# Side-chain substitutions in a minibinder against a Cu-Zn superoxide dismutase

The target was superoxide dismutase [Cu-Zn] from Thioflexithrix psekupsensis.

Target sequence: MASFAADHSSHNHTPAAAVENGVVVTLHLISNQGIEKEIGTVTLSDSSYGLLLTPQLTDLTAGIHGFHVHQNGSCEPLEKDGQMVAGLAAGGHFDPHNTGKHLGPYADGHLGDLPPLVANENGEATLQVLAPRLKVADILGKSLMVHVGGDNYSDDPKPLGGGGPRLACGVIS

Starting binder sequence: MEKIFYISDKIKVRQQVIAGRSVIQFFVGDIQLFAVSVPEKNFEKALEAAKEALKKNPQLRKFIEDQ

Structure prediction before any mutation:
Amino acid sequence: MASFAADHSSHNHTPAAAVENGVVVTLHLISNQGIEKEIGTVTLSDSSYGLLLTPQLTDLTAGIHGFHVHQNGSCEPLEKDGQMVAGLAAGGHFDPHNTGKHLGPYADGHLGDLPPLVANENGEATLQVLAPRLKVADILGKSLMVHVGGDNYSDDPKPLGGGGPRLACGVIS
Amino acid sequence: MEKIFYISDKIKVRQQVIAGRSVIQFFVGDIQLFAVSVPEKNFEKALEAAKEALKKNPQLRKFIEDQ
Repeated sequence: MASFAADHSSHNHTPAAAVENGVVVTLHLISNQGIEKEIGTVTLSDSSYGLLLTPQLTDLTAGIHGFHVHQNGSCEPLEKDGQMVAGLAAGGHFDPHNTGKHLGPYADGHLGDLPPLVANENGEATLQVLAPRLKVADILGKSLMVHVGGDNYSDDPKPLGGGGPRLACGVIS
Repeated sequence: MEKIFYISDKIKVRQQVIAGRSVIQFFVGDIQLFAVSVPEKNFEKALEAAKEALKKNPQLRKFIEDQ
């Protein structure tokens, strides 16, 4: 009796970096009414080159989305000027050294500033990004935030990279 | 329409239109290092700014070199 072997080969490139200790963060769409539909996950893992973030997200508007670690581990709305604001309980971008600057993931601004996510025409974001200044341990208990707009790694011409309103959020636990 | 080219032996650039905007992505292997969305008239400026940002981080340079 001849045995059968399945032969599968992958054409995808894999990074040489070591990957450790996956933490799975579940993300939800958020609104001024609260936490809404679950849209998938971002898996966090440590590598010899920093934090790897692996999204498996849907239901995003097509295009580039600002992507950041926020200070507080809450995705709830808060009231500001008589209006409920989506995800305001998360606070600002994680900035433990009080730099006060939005300079992207590779310069000496907010430590929580990550490479942006890109959603395809089907609303899917699956491309892995690297944050060389972070480890998983640095961000436990905080939140991941996806913004409506993009991120140009600058406070010019718009503050905080131009991301604007908060679109999706998950607590890093 | 998608355009793909390399700016070094390891950094791949993808330019495509997503939702009516030009999106420029930079990859090493399967990892997206940088992405910008610009009006077409600003494409060359955005590309140069991204190249400069990528050059300034030694840890990122080491990652790229090791791939």

All structures and binding outcomes described here were computed, and none was measured.

## Round 1

The first substitution changed binder serine 37 to glycine, removing a strand side chain that rested against target Ile64. Predicted binding was essentially unchanged, and the starting design remained the parent sequence. Gly37 only grazed Ile64, and binder Asn57 lost its contacts with target Tyr106. The serine apparently contributed little.

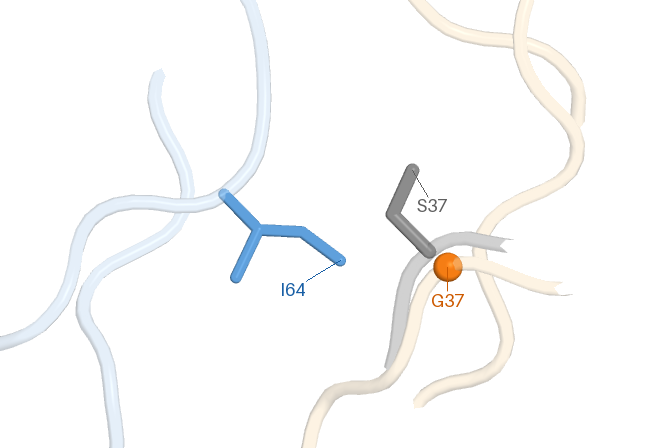
Serine 37 to glycine beside target Ile64, with the old side chain in gray, the new one in orange and target residues in blue. These views use one predicted model apiece and draw its polar contacts as dashes; a bond that most other predictions lack is treated as absent in the text.

## Round 2

This round changed binder phenylalanine 27 to leucine, alanine 35 to threonine, phenylalanine 63 to leucine and glutamine 67 to aspartate. Phe27 had lain against target Leu127, and Phe63 against target Tyr49 and Leu130; the other two made only glancing contacts.

A large predicted loss followed, and the set was discarded. Thr35 met target Pro116 and made a backbone hydrogen bond to target Tyr153, but Leu27 hardly reached Leu127 and Leu63 kept only Tyr49. Shrinking both aromatic residues may have loosened the hydrophobic packing, although no substitution was isolated.

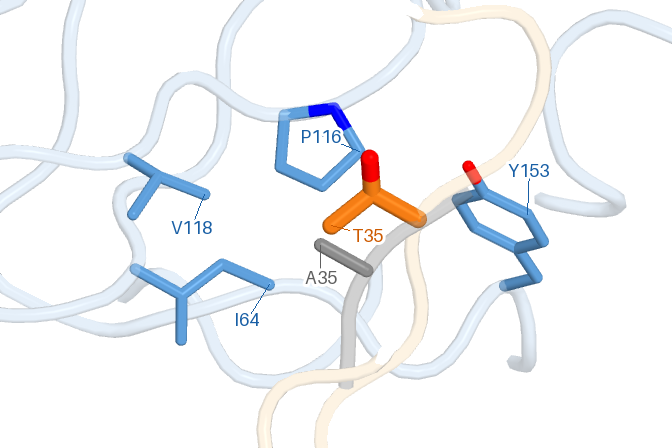
Alanine 35 to threonine, with target Ile64, Pro116, Val118 and Tyr153.

## Round 3

Binder aspartate 30, a loop residue that brushed target Gln128, was changed to asparagine. The prediction held level, so the parent sequence stayed. Asn30 was equally peripheral, suggesting that the negative charge mattered little here.

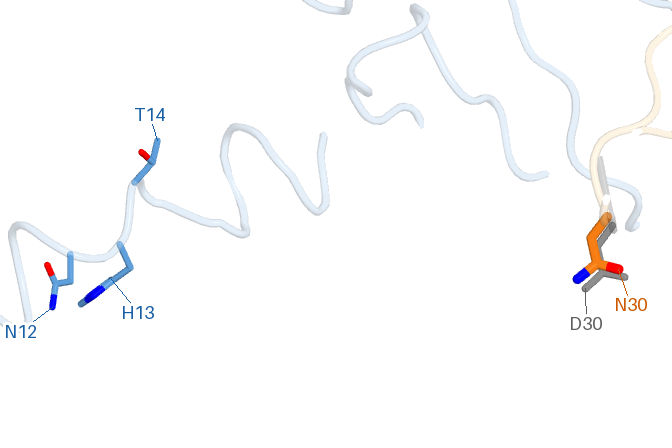
Aspartate 30 to asparagine, with target Asn12, His13 and Thr14.

## Round 4

The binder substitutions were phenylalanine 27 to tryptophan, leucine 60 to isoleucine, aspartate 66 to lysine and glutamine 67 to alanine. On the target, Phe27 had touched Leu127, Leu60 had touched Tyr106, and Asp66 had hydrogen-bonded to Tyr49, which Gln67 skimmed.

Together they were predicted to diminish binding sharply and were dropped. Trp27 and Ile60 kept the same partners, Lys66 bonded to target Tyr49 and the backbone of target Ser48, and Ala67 settled against Tyr49. These contacts did not explain the loss.

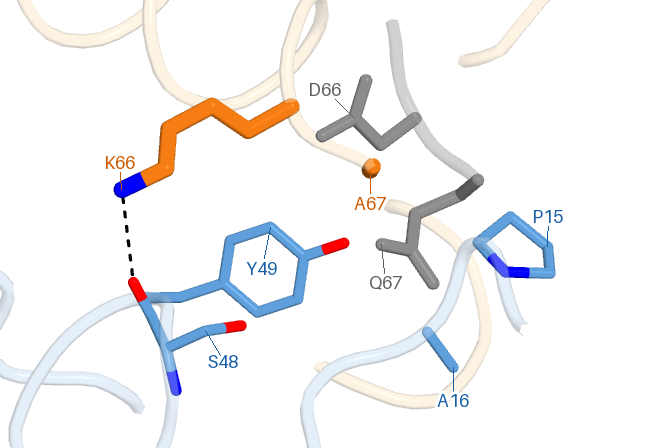
Aspartate 66 to lysine and glutamine 67 to alanine, with target Pro15, Ala16, Ser48 and Tyr49.

## Round 5

Here the binder changed alanine 19 to glycine, phenylalanine 27 to leucine, leucine 60 to isoleucine and aspartate 66 to proline. Ala19, in a loop, had touched target Ala62 and made a backbone hydrogen bond to target Glu121. The others had met target Leu127, Tyr106 and Tyr49, respectively.

No appreciable predicted gain or loss emerged, and the parent sequence stood. Leu27 and Ile60 retained their partners, while Gly19 and Pro66 largely gave theirs up. Binder Ile18 and Gln32 picked up target Gly63 and Leu127, perhaps compensating. Neither the ring at 27 nor the hydrogen bond at 66 appeared indispensable.

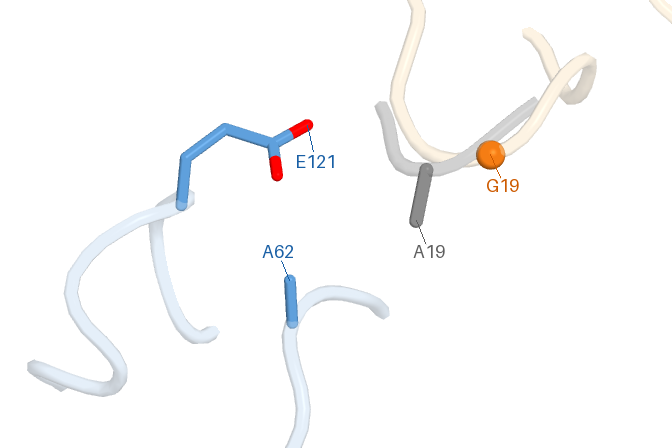
Alanine 19 to glycine, with target Ala62 and Glu121.

## Round 6

A single substitution took binder isoleucine 31 to asparagine. This strand residue had nestled among target Leu52, Gln128 and Val129. The result was a large predicted loss, and isoleucine was retained.

Asn31 hydrogen-bonded to target Gln128 and touched target Leu130, but left Leu52 and Val129. An amide is costly to strip of water, and its new bond probably could not repay the lost nonpolar packing.

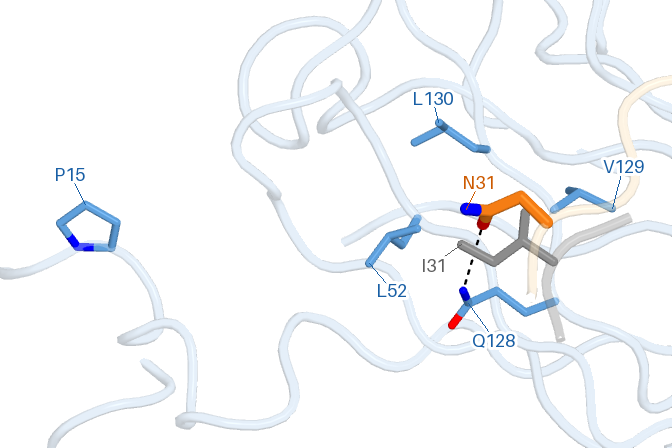
Isoleucine 31 to asparagine, with target Leu52, Gln128, Val129 and Leu130.

## Round 7

The round combined binder phenylalanine 34 to methionine, alanine 35 to histidine, serine 37 to leucine and aspartate 66 to leucine. Phe34 had leaned on target Tyr153, Ser37 on target Ile64 and Asp66 on target Tyr49. Ala35 had sat loosely near target Ile64, Pro116, Val118 and Asp151.

Predicted binding fell steeply, and nothing was kept. The binder could not be placed reliably, so its new contacts were unknown. Larger side chains at 35 and 37 might have crowded the surface around target Ile64, but this was conjecture.

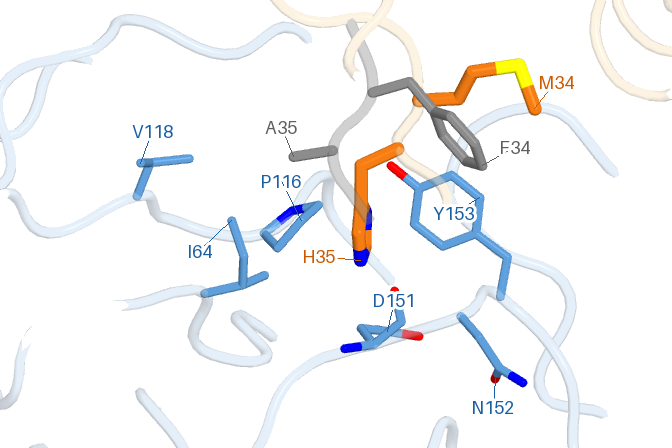
Alanine 35 to histidine and phenylalanine 34 to methionine, with target Ile64, Pro116, Val118 and Tyr153.

## Round 8

Binder glutamine 25 to asparagine was joined by aspartate 30 to serine, lysine 62 to histidine and glutamine 67 to lysine. Only Gln25, against target Val118, had made substantial contact.

The set was rejected after a large predicted loss. The shorter Asn25 scarcely reached Val118, Ser30 and His62 remained marginal, and Lys67 found no lasting partner. Binder Asp66 also lost its hold on target Tyr49. Several weakened contacts may have added up, though no single cause could be assigned.

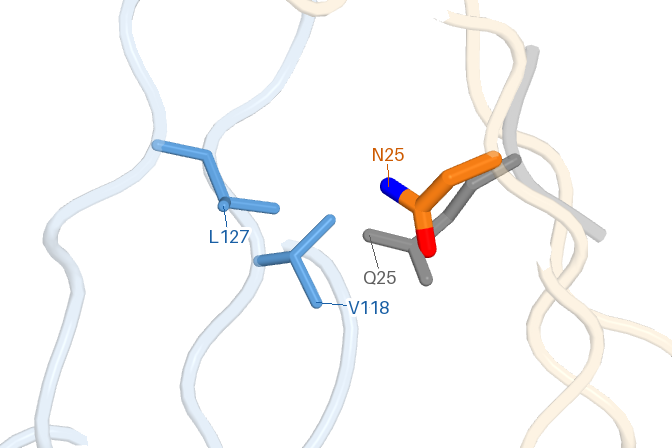
Glutamine 25 to asparagine, with target Val118 and Leu127.

## Round 9

Binder glutamine 59, in the loop before the second helix, was changed to leucine. The glutamine had rested on target Pro132. This substitution was predicted to boost binding, and the variant became the parent sequence.

Leu59 lay against target Tyr106 and Arg133, while binder Asn57 stopped packing against Tyr106. An aromatic ring and the aliphatic stem of an arginine both offer nonpolar surface, which leucine probably matched better than glutamine had.

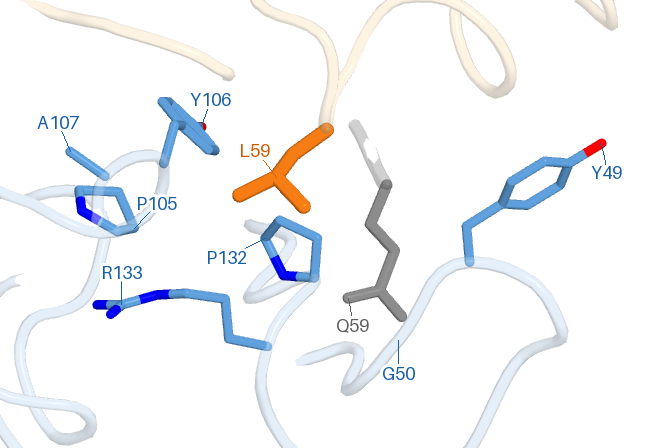
Glutamine 59 to leucine, with target Tyr106, Pro132 and Arg133.

## Round 10

The next binder substitutions were serine 37 to isoleucine, phenylalanine 63 to methionine, glutamate 65 to leucine and aspartate 66 to threonine. Ser37 had met target Ile64, Phe63 target Tyr49 and Leu130, and Asp66 target Tyr49; Glu65 had no consistent partner.

A large predicted loss left the parent sequence in place. Each new residue reproduced its predecessor's contacts, but binder Leu59 lost target Tyr106 and Arg133. The helix substitutions may have shifted that neighboring loop and undone the previous gain.

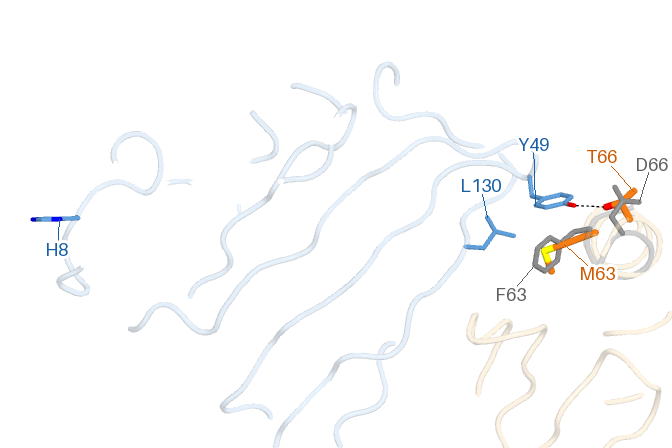
Phenylalanine 63 to methionine and aspartate 66 to threonine, with target His8, Tyr49 and Leu130.

## Round 11

Aromatic residues entered the binder through alanine 19 to tryptophan, isoleucine 31 to tryptophan, asparagine 57 to tyrosine and aspartate 66 to tyrosine. Ala19, Asn57 and Asp66 had hydrogen-bonded to target Glu121, Tyr106 and Tyr49, respectively. Ile31 had touched target Leu52 and residues 128 to 130.

The combination was predicted to diminish binding greatly and was set aside. All those hydrogen bonds disappeared. Trp31 reached target Tyr49 and bonded to target Gln128, but the backbone pairing of binder Gln32 with Gln128 broke. The added bulk plausibly pried the strands apart.

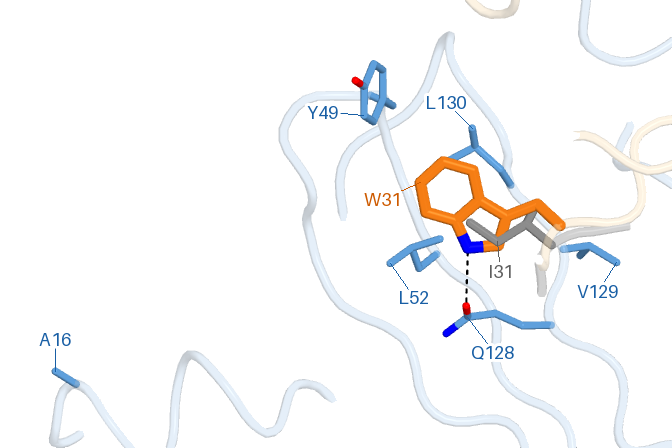
Isoleucine 31 to tryptophan, with target Tyr49, Leu52, Gln128, Val129 and Leu130.

## Round 12

This round changed binder alanine 19 to glycine, glutamine 32 to leucine, phenylalanine 34 to histidine and alanine 35 to proline. On the target, Ala19 had engaged Ala62 and Glu121, Gln32 had bonded to the backbones of Pro116 and Gln128, and Phe34 had touched Tyr153. Ala35 had made only light contacts.

The outcome was a predicted gain, and all four substitutions entered the parent sequence. Leu32 kept the backbone bond to target Gln128 and, in place of the Pro116 bond, pressed against target Val118, Leu127 and Val129. Pro35 fitted against target Ile64, Pro116 and Val118. His34 added a hydrogen bond to Tyr153, and Gly19 kept the one to Glu121. Fuller coverage of the hydrophobic patch was a likely reason, but the credit belonged to the set.

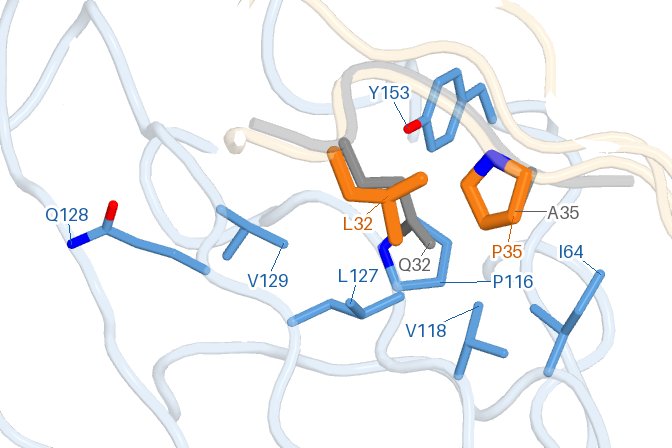
Glutamine 32 to leucine and alanine 35 to proline, with target Ile64, Pro116, Val118, Leu127 and Val129.

## Round 13

At the binder's C-terminus, glutamine 67, which skimmed target Tyr49, was changed to asparagine. Predicted binding hardly moved, and glutamine stayed. Asn67 made the same faint contact, as expected of a similar amide at the interface rim.

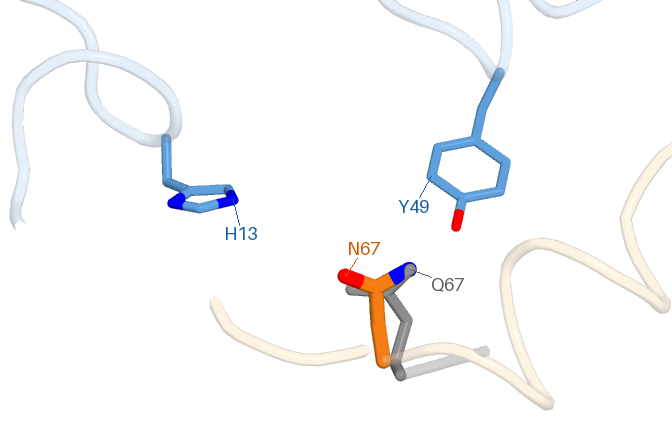
Glutamine 67 to asparagine, with target His13 and Tyr49.

## Round 14

Binder leucine 60, a helix residue lying against target Tyr106, was changed to isoleucine. This brought a predicted loss and was not adopted.

Ile60 still met Tyr106. Elsewhere, binder Ile31 lost target Leu130, while binder Gln25 and Ser37 gained target Val118 and Ile64. Beta-branching may have disturbed the helix's seating, although the neutral set in round 5 had included this substitution, so its cost seemed to depend on context.

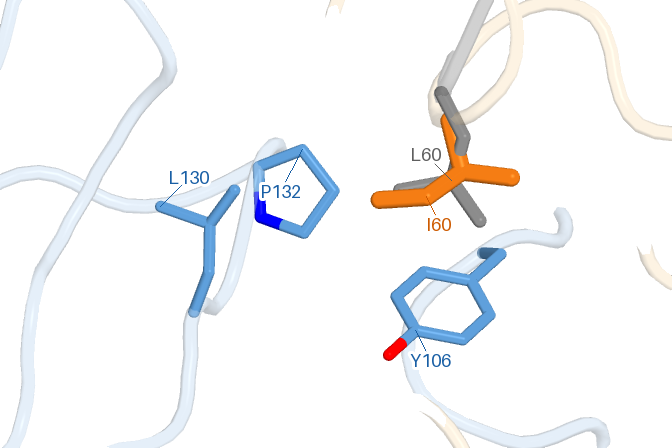
Leucine 60 to isoleucine, with target Tyr106, Leu130 and Pro132.

## Round 15

Binder isoleucine 31, now touching target Gln128, Val129 and Leu130, was changed to valine. The prediction was about the same, and the parent sequence was kept. Val31 preserved those contacts. Unlike asparagine, valine is nonpolar and well suited to a strand, which probably explained the tolerance.

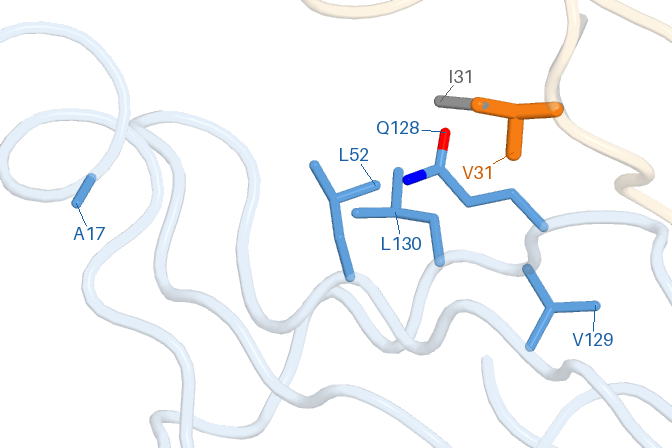
Isoleucine 31 to valine, with target Leu52, Gln128, Val129 and Leu130.

## Round 16

Binder isoleucine 31 to valine returned alongside glycine 29 to asparagine, leucine 59 to alanine and glutamate 65 to lysine. Ile31 had covered target residues 128 to 130, and Leu59 had spanned target Tyr106, Pro132 and Arg133. Gly29 and Glu65 had no stable partners.

The variant showed a large predicted loss and was discarded. Val31 held its contacts, Asn29 and Lys65 made none, and Ala59 retained only Pro132. With valine tolerated alone, truncating Leu59 was the likeliest cause, though effects on the binder's fold could not be excluded.

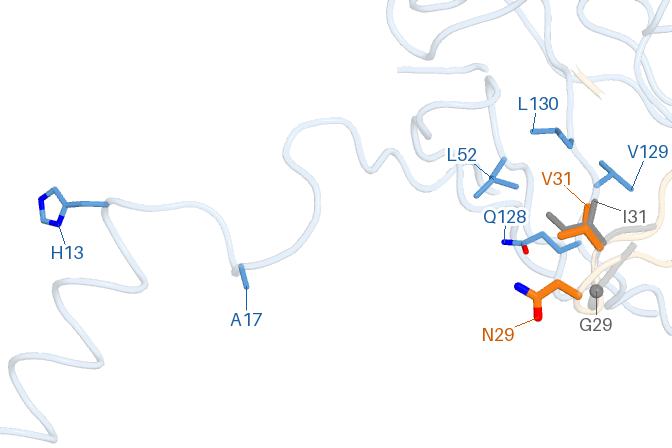
Isoleucine 31 to valine and glycine 29 to asparagine, with target Leu52, Gln128, Val129 and Leu130.

## Round 17

The binder received arginine 14 to lysine, glycine 19 to tyrosine, valine 23 to isoleucine and aspartate 66 to asparagine. On the target, Arg14 had grazed Leu127, Gly19 had bonded to Glu121, Val23 had touched Ile64, and Asp66 had both bonded to and rested on Tyr49.

These substitutions were predicted to diminish binding substantially, and none was retained. Ile23 still met Ile64, Asn66 kept only its hydrogen bond, and Lys14 and Tyr19 had no persistent contact. Binder Ile18 also lost target Asn120. A bulky residue at 19 may have displaced the loop, but it was not tested alone.

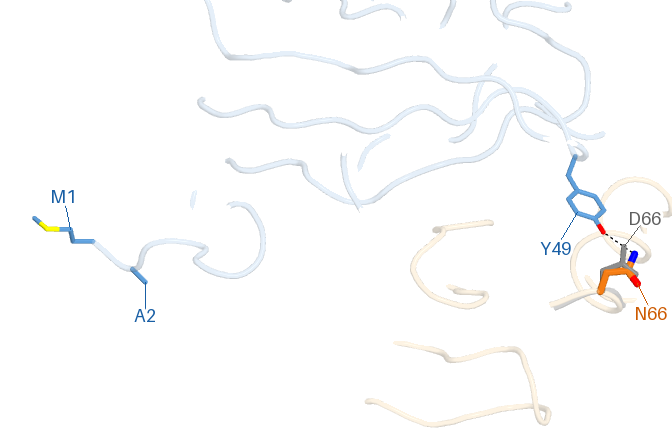
Aspartate 66 to asparagine, with target Met1, Ala2 and Tyr49.

## The final design and what the target favors

The best design was the parent sequence from round 12, carrying Gly19, Leu32, His34, Pro35 and Leu59. It showed a large predicted gain over the start, with a confidently modelled interface.

Final binder sequence: MEKIFYISDKIKVRQQVIGGRSVIQFFVGDILLHPVSVPEKNFEKALEAAKEALKKNPLLRKFIEDQ

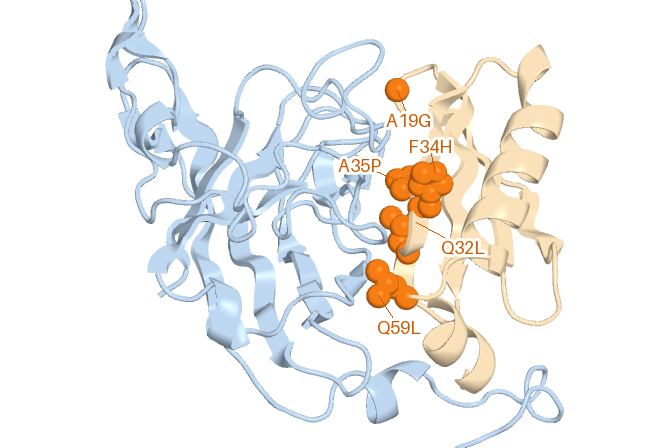
The final complex, with the target in pale blue, the binder in pale orange and side chains differing from the start as orange spheres.

The predictions favored a binder strand paired with the backbone of target Gln128 and lined with compact nonpolar side chains. Binder position 31 suited isoleucine or valine against target residues 128 to 130. Leu32 and Pro35, supported by binder Val23 and Phe27, covered the target patch of Ile64, Pro116, Val118 and Leu127, while binder His34 offered target Tyr153 both a ring and a hydrogen bond.

Around target Tyr106, the predictions favored leucine at binder positions 59 and 60, with binder Phe63 nearby against target Tyr49 and Leu130. Binder positions 30 and 67 tolerated conservative polar substitutions.

The clearest things to avoid were a polar amide at binder position 31 and, in the final context, isoleucine at 60. Evidence from combined substitutions also argued, less firmly, against bulky aromatics at 19 and 31, shortening Leu59 and replacing Phe63.